Minibinder variants against an archaeal 4Fe-4S ferredoxin-type domain-containing protein

Target, the ferredoxin-type protein (possibly a single domain of it): MEYITGITSCGRTWVPTFVVRSNINDCGCCGKCFKICGRGVFEYIDHPDSDDLCGAKVMTVAHPGNCIGCGACARGCPKKNIVCEPKAR

Starting minibinder, 89 residues: GPIPDGEPIPQKKVDAVADEVEDILIEGGASDKTAKSAATITRKAAKAEKGFDAIALIFQQVDAQLLKDGVDDLLIAVTVDAIVDILFS

Co-folded model of the target and the binder:
């Protein structure tokens, strides 16, 4: 299995880490991942376990195919709630 | 340390990010014009917002400019990762 990798001009390998999931039960719905991601990976949804019409919103990984592997969303999440991993080619 | 919400990004960090963005792009093979534009965008976005909003604006505008200039996603991701390292350190 070969992972997507980059090589800097000095020859060092760099391995992008692509978003794979978020833990919706731990999400504080602060919106930072949505705001920081320029590629539209995240969207608000109603929490799946919510019966409330005023419903708790949480952030979900809606469009993982848009992710470029920069890891910014995970670094910016105050709950450390977003998982990013190397991706197979 | 992290930049508190509602506070401007310290000028030292702004300068460090802008310089590093320019250096990474040049080393990755982007044109001088693209590298300088990304650095300028970083400085302008840092002055236009505060706290996390400034960080997000930098990421969004740098990503958009690099995509428009035809920079490949791996180089963009490396650049954004470096921005994160400086701004969240």
């Amino acid at each position: 299995m070969e992972y997507i990798t980059g090589i800097t001009s000095c020859g060092r390998t760099w391995v992008p880490t692509f978003v794979v999931r978020s833990n919706i039960n731990d999400c504080g719905c602060c919106g930072k991942c949505f705001k920081i991601c320029g590629r539209g990976v995240f969207e608000y949804i109603d929490h799946p376990d919510s019966d409330d019409l005023c419903g708790a919103k949480v952030m979900t990984v809606a469009h993982p195919g848009n992710c470029i592997g920069c890891g910014a969303c995970a670094r910016g999440c105050p709950k450390k709630n977003i998982v990013c991993e190397p991706k197979a080619r | 340390g992290p930049i508190p919400d509602g506070e401007p990004i310290p000028q030292k960090k702004v300068d460090a990010v802008a310089d590093e963005v320019e250096d990474i792009l040049i080393e990755g093979g982007a044109s001088d014009k693209t590298a300088k534009s990304a650095a300028t965008i970083t400085r302008k976005a840092a002055k236009a917002e505060k706290g996390f909003d400034a960080i997000a604006l930098i990421f969004q505008q740098v990503d958009a400019q690099l995509l428009k200039d035809g920079v490949d996603d791996l180089l963009i991701a490396v650049t954004v990762d470096a921005i994160v390292d400086i701004l969240f350190s």

The site on the target took in a helical stretch from K32 to I36, the following loop from C37 to R39, a loop from I68 to C70, and a helix bearing A72, R75 and G76. Strand and loop residues near the N-terminus, including G6, T8, S9, W14 and P16, completed it. Binder helix 3 lay mainly against target K32 to R39, while helix 4 covered target W14 and the region from I68 to G76.

All structures and binding effects here were predicted by a model, so experiments might show something different. Each step made one substitution in the template, meaning the best design up to that point, and was compared with it.

1. F88R replaced a phenylalanine on binder helix 4 that rested against target G76. Predicted affinity decreased, and F88 was kept. The arginine only grazed target R75 and G76, while binder A56 and D63 lost their packing against target I36 and R39, respectively. A positive charge beside target R75 was probably a poor exchange for a ring that could cover the exposed backbone at a glycine.

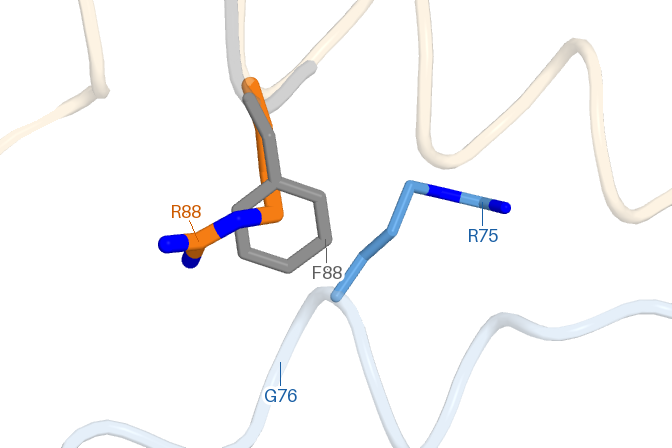
F88R beside target R75 and G76, with the old side chain in gray, the new one in orange and target residues in blue. These views use one predicted model apiece and draw its polar contacts as dashes; the text goes by what most predictions agree on, which may be fewer bonds.

2. A56S added a hydroxyl to a helix 3 alanine that sat against target K35 and I36. The modelled interaction was essentially unchanged, and the template kept alanine. Serine touched the same residues, which suggested that there was room for the hydroxyl but nothing for it to gain.

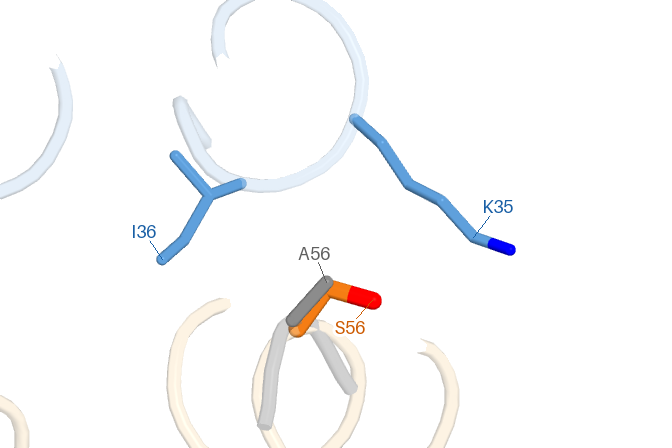
A56S with target K35 and I36.

3. F88L put an aliphatic side chain in place of the ring lying on target G76. The calculation had no clear preference, so F88 stayed. Leucine leaned on target R75 instead, and binder D63 lost its packing against target R39. Taken with F88R, this implied that the position suited a hydrophobic residue but did not need an aromatic one.

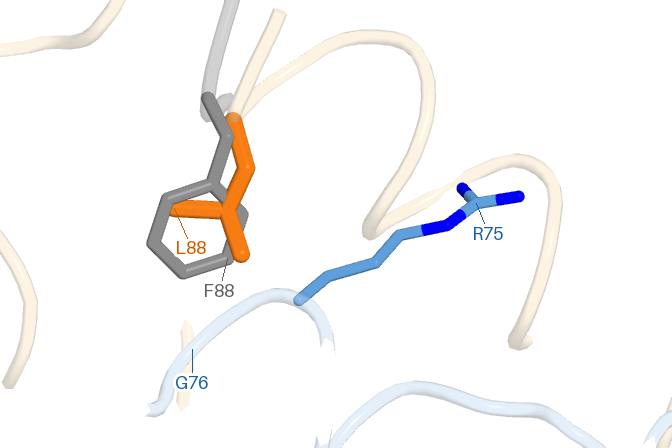
F88L with target R75 and G76.

4. D63S changed a helix 3 aspartate that lay against target R39 and formed a salt bridge with it. The modelled interaction got weaker, and the substitution was dropped. Serine made only glancing contact with target G38, and binder L74 came away from target P16. Loss of the charge pair was the likeliest cause, since a short neutral side chain cannot offset an arginine's charge.

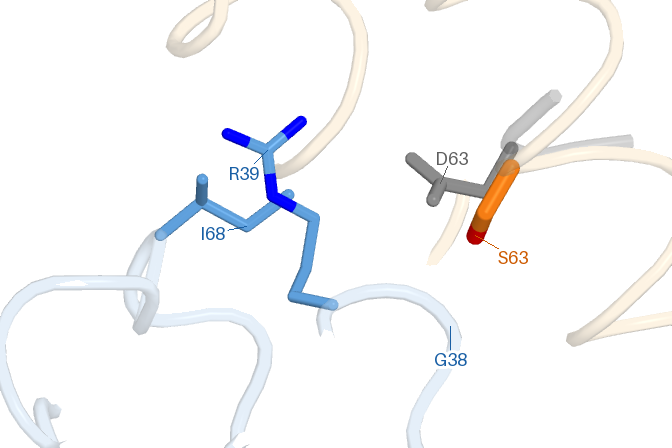
D63S with target G38, R39 and I68.

5. E27N altered a helix 1 glutamate that touched target S9 and made a backbone hydrogen bond to it. Predicted affinity held about level, and E27 remained. Asparagine still touched target S9 and hydrogen-bonded to its backbone, and binder I24 also came into contact with that serine. The negative charge appeared dispensable at this edge of the site.

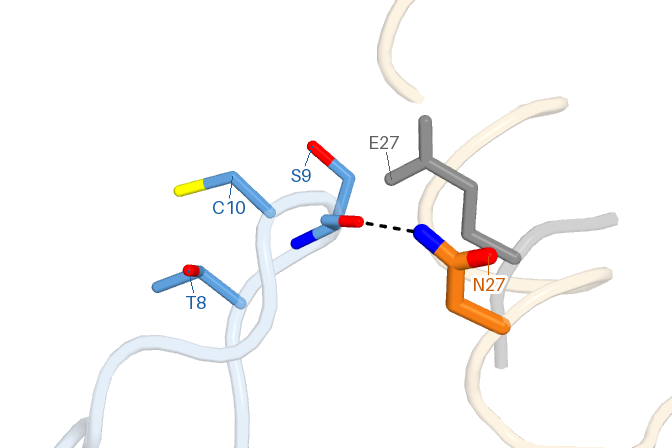
E27N with target T8, S9 and C10.

6. A77L enlarged a helix 4 alanine nestled among target W14, I68 and C70. It was neither favored nor disfavored by the calculation and was not carried forward. Leucine kept those contacts and also reached target P16 and G69. However, binder D73 lost its salt bridge to target R39 and its contact with target I68, and binder L74 lost target P16. The added bulk seemed to gain contact at its neighbors' expense.

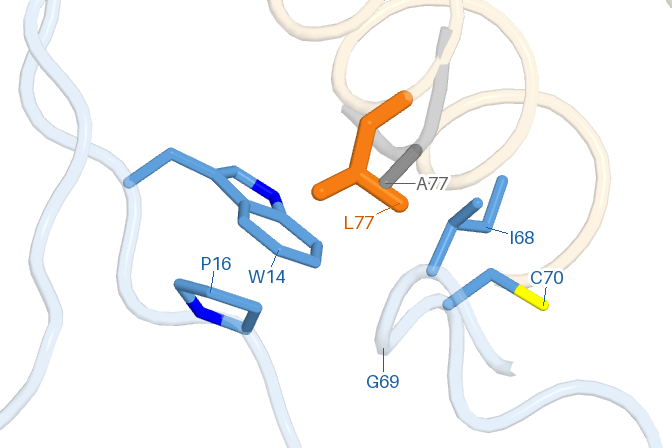
A77L with target W14, P16, I68, G69 and C70.

7. D73Y replaced the helix 4 aspartate that paired with target R39 and touched target I68. Predicted affinity decreased, so the template retained D73. Tyrosine still met I68 but offered R39 a hydrogen bond in place of the salt bridge. Binder G28 gained a backbone hydrogen bond to target S9, while binder D63, L74 and I76 lost packing against target R39, P16 and I68, respectively. Both the missing charge and the larger ring may have contributed.

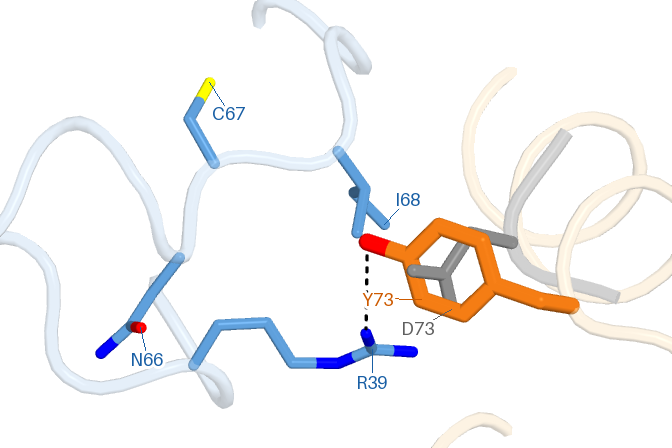
D73Y with target R39, N66, C67 and I68.

8. L74G removed the helix 4 side chain that lay across target G6, W14 and P16. The calculation disfavored it, and leucine was kept. The variant could not be placed reliably on the target, so its contacts were unknown. Glycine presumably left this nonpolar patch uncovered, and its flexibility may also have loosened the helix.

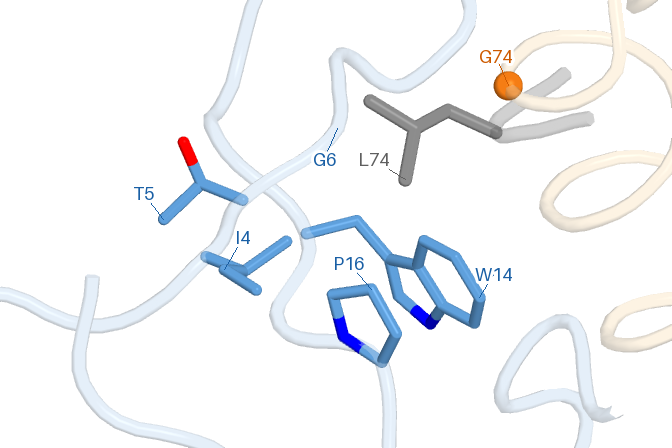
L74G with target I4, T5, G6, W14 and P16.

9. L74K exchanged the same leucine, on target G6, W14 and P16, for lysine. Predicted affinity decreased sharply, and L74 again stayed. No dependable binding geometry emerged here either. Forcing a charge against tryptophan and proline, away from water, plausibly cost even more than leaving the patch bare.

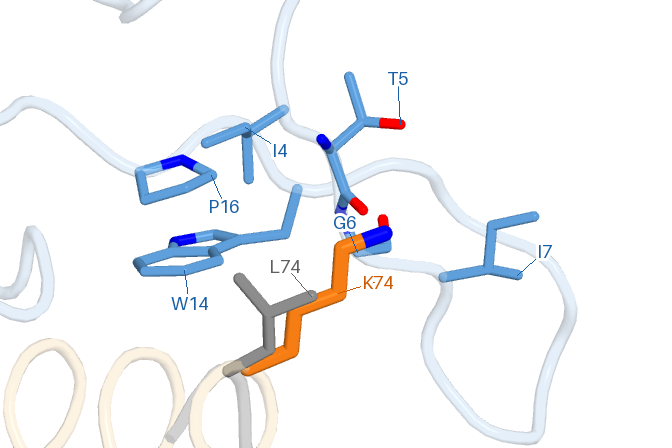
L74K, laid onto the template's pose, with target I4, T5, G6, I7, W14 and P16.

10. L67E placed an acid on helix 3 where leucine had rested against target R39. The modelled interaction became weaker, and the template was left alone. The position of the bound variant was uncertain, so contacts could not explain the result. Possibly R39, already paired with binder D63 and D73, was better served by nonpolar cover than by more negative charge.

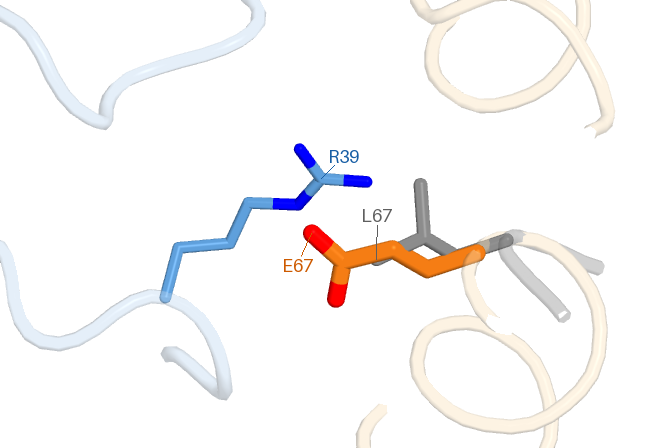
L67E with target R39.

11. Q60R lengthened a helix 3 residue that hydrogen-bonded to the backbone of target K35. Predicted affinity increased, and R60 entered the template. Arginine hydrogen-bonded to the backbones of target F34, K35 and C37 and lay against I36 and G38, although binder D63 lost its packing against target R39. Carbonyl groups are left exposed where a helix ends, and the positively charged guanidinium group probably capped them more fully than glutamine could.

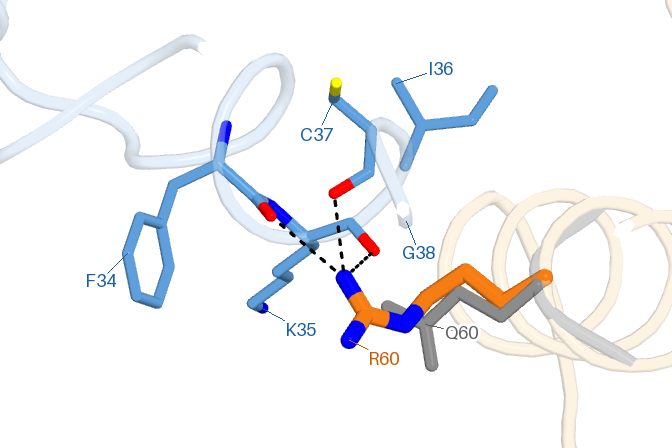
Q60R with target F34, K35, I36, C37 and G38.

12. D85N neutralized a helix 4 aspartate that formed a salt bridge with target R75. There was little change in the modelled interaction, and D85 was retained. Asparagine held R75 through a hydrogen bond, so a polar partner seemed sufficient here, charged or not.

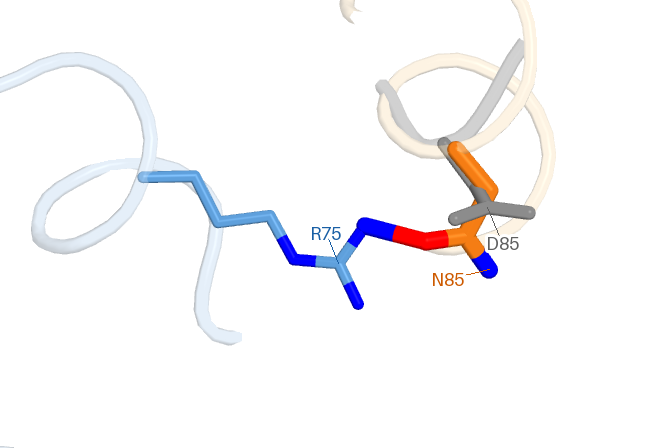
D85N with target R75.

13. D5Q changed a binder loop aspartate that made a salt bridge with target K32. Predicted affinity stayed about the same, and the substitution was not adopted. Glutamine found no lasting partner on the target, while binder F52 picked up contact with target K35. The salt bridge had probably contributed little, as is common for charge pairs on flexible loops.

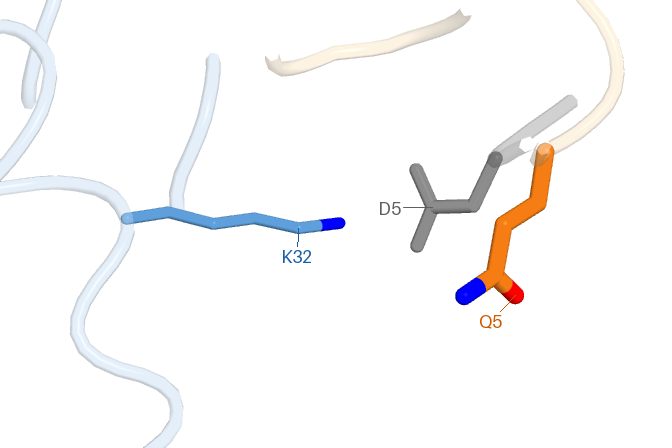
D5Q with target K32.

14. V78M replaced a helix 4 valine that touched target W14. The modelled interaction got stronger, and M78 joined R60 in the template. Methionine stayed on W14 and extended to target T8. Its longer, flexible side chain likely covered more of the strand surface, and methionine also tends to suit a helix better than valine does.

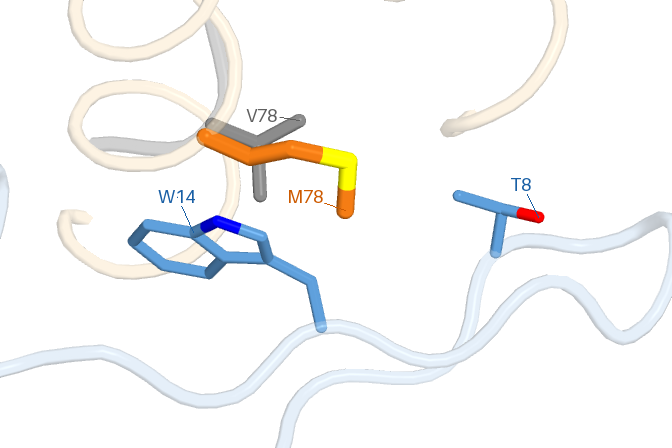
V78M with target T8 and W14.

15. D81N altered a helix 4 aspartate that, in the current template, lay against target W14, hydrogen-bonded to it and formed a salt bridge with target R75. The substitution was favored by the calculation and carried forward. Asparagine traded those contacts for packing against target C70 and a hydrogen bond to its backbone. An amide can donate a hydrogen bond where a carboxylate cannot, and it costs less to bury, which may have outweighed the lost salt bridge.

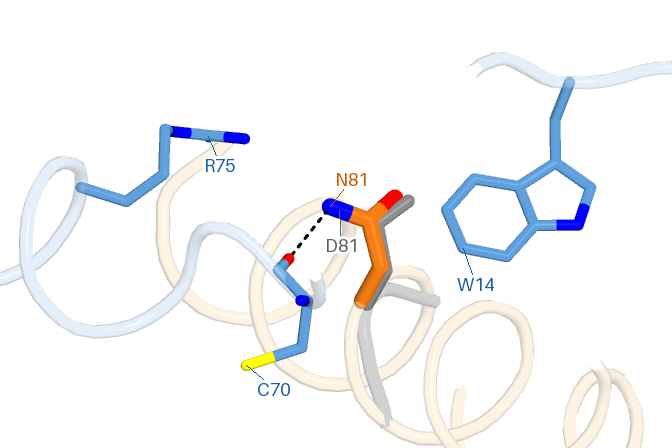
D81N with target W14, C70 and R75.

16. A77G removed the methyl group that sat among target W14, I68 and C70. Predicted affinity hardly moved, and alanine stayed. Glycine only brushed those residues, but binder I24, L74 and M78 gained contacts with target R12, T5 and G6, respectively. As with A77L, shifts elsewhere seemed to balance the local change.

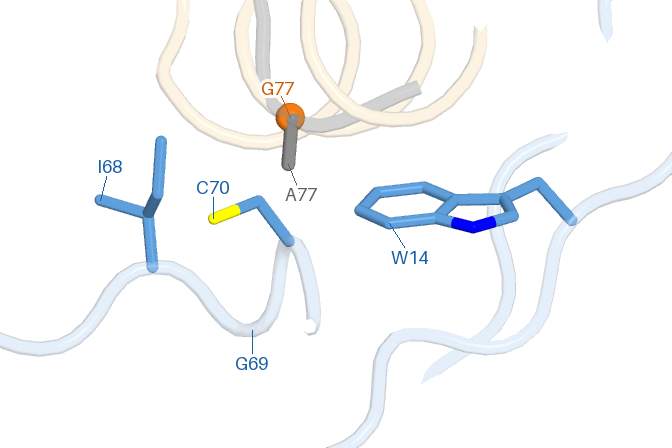
A77G with target W14, I68, G69 and C70.

17. V80F put an aromatic ring in place of a helix 4 valine that contacted target C70. Predicted affinity increased, and the template took up F80. Phenylalanine had the same partner, while binder F52 lost contact with target K35 and binder R60 with target I36. The contacts alone did not explain the gain, though the broader ring may have filled the space over C70 more completely.

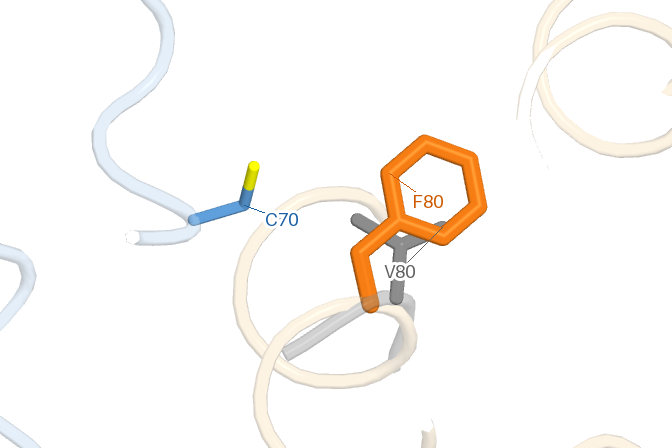
V80F with target C70.

18. F59M replaced a helix 3 phenylalanine that spanned target I36 and A72. The calculation rated the variant about equal to the template, and F59 was kept. Methionine touched only I36, and binder A56 lost its own contact with that residue. Meanwhile binder F80 reached target I68, and binder E27 formed a salt bridge with target R12. A flexible hydrophobic residue appeared adequate, perhaps helped by those gains.

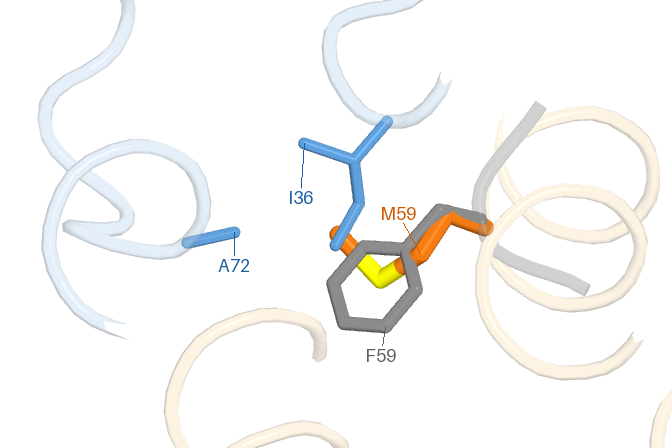
F59M with target I36 and A72.

The best design overall carried Q60R/V78M/V80F/D81N. Its predicted affinity was far higher than that of the start, and its interface was modelled with confidence.

Final sequence: GPIPDGEPIPQKKVDAVADEVEDILIEGGASDKTAKSAATITRKAAKAEKGFDAIALIFRQVDAQLLKDGVDDLLIAMTFNAIVDILFS

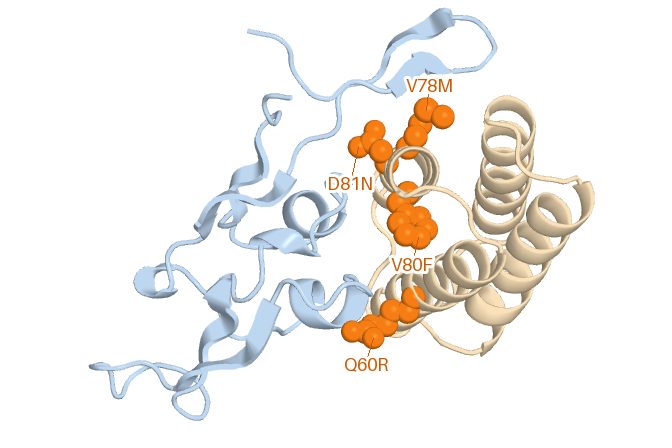
The whole final complex, with the target in pale blue, the binder in pale orange and the side chains of Q60R/V78M/V80F/D81N as orange spheres.

On binder helix 4, the predictions favored hydrophobic cover for the target surface around W14 and C70. That meant leucine at 74, methionine over valine at 78 and phenylalanine over valine at 80. Position 81 did better as a neutral amide, which in the final model hydrogen-bonded to both target W14 and the backbone of target C70. Position 88 accepted phenylalanine or leucine. Binder I76 and V84, along with F52 and D53 on helix 3, also lined the interface but were not varied.

Around target F34 to R39, the predictions favored matched polar groups: arginine at binder position 60 for the backbone at the end of the target helix, and aspartates at 63 and 73 for target R39, with leucine at 67 alongside. Binder positions 5, 27, 56, 59, 77 and 85 tolerated the substitutions tried without benefiting from them. The changes to avoid, by the calculation, were glycine and especially lysine at 74, glutamate at 67, arginine at 88, and the loss of either aspartate paired with target R39.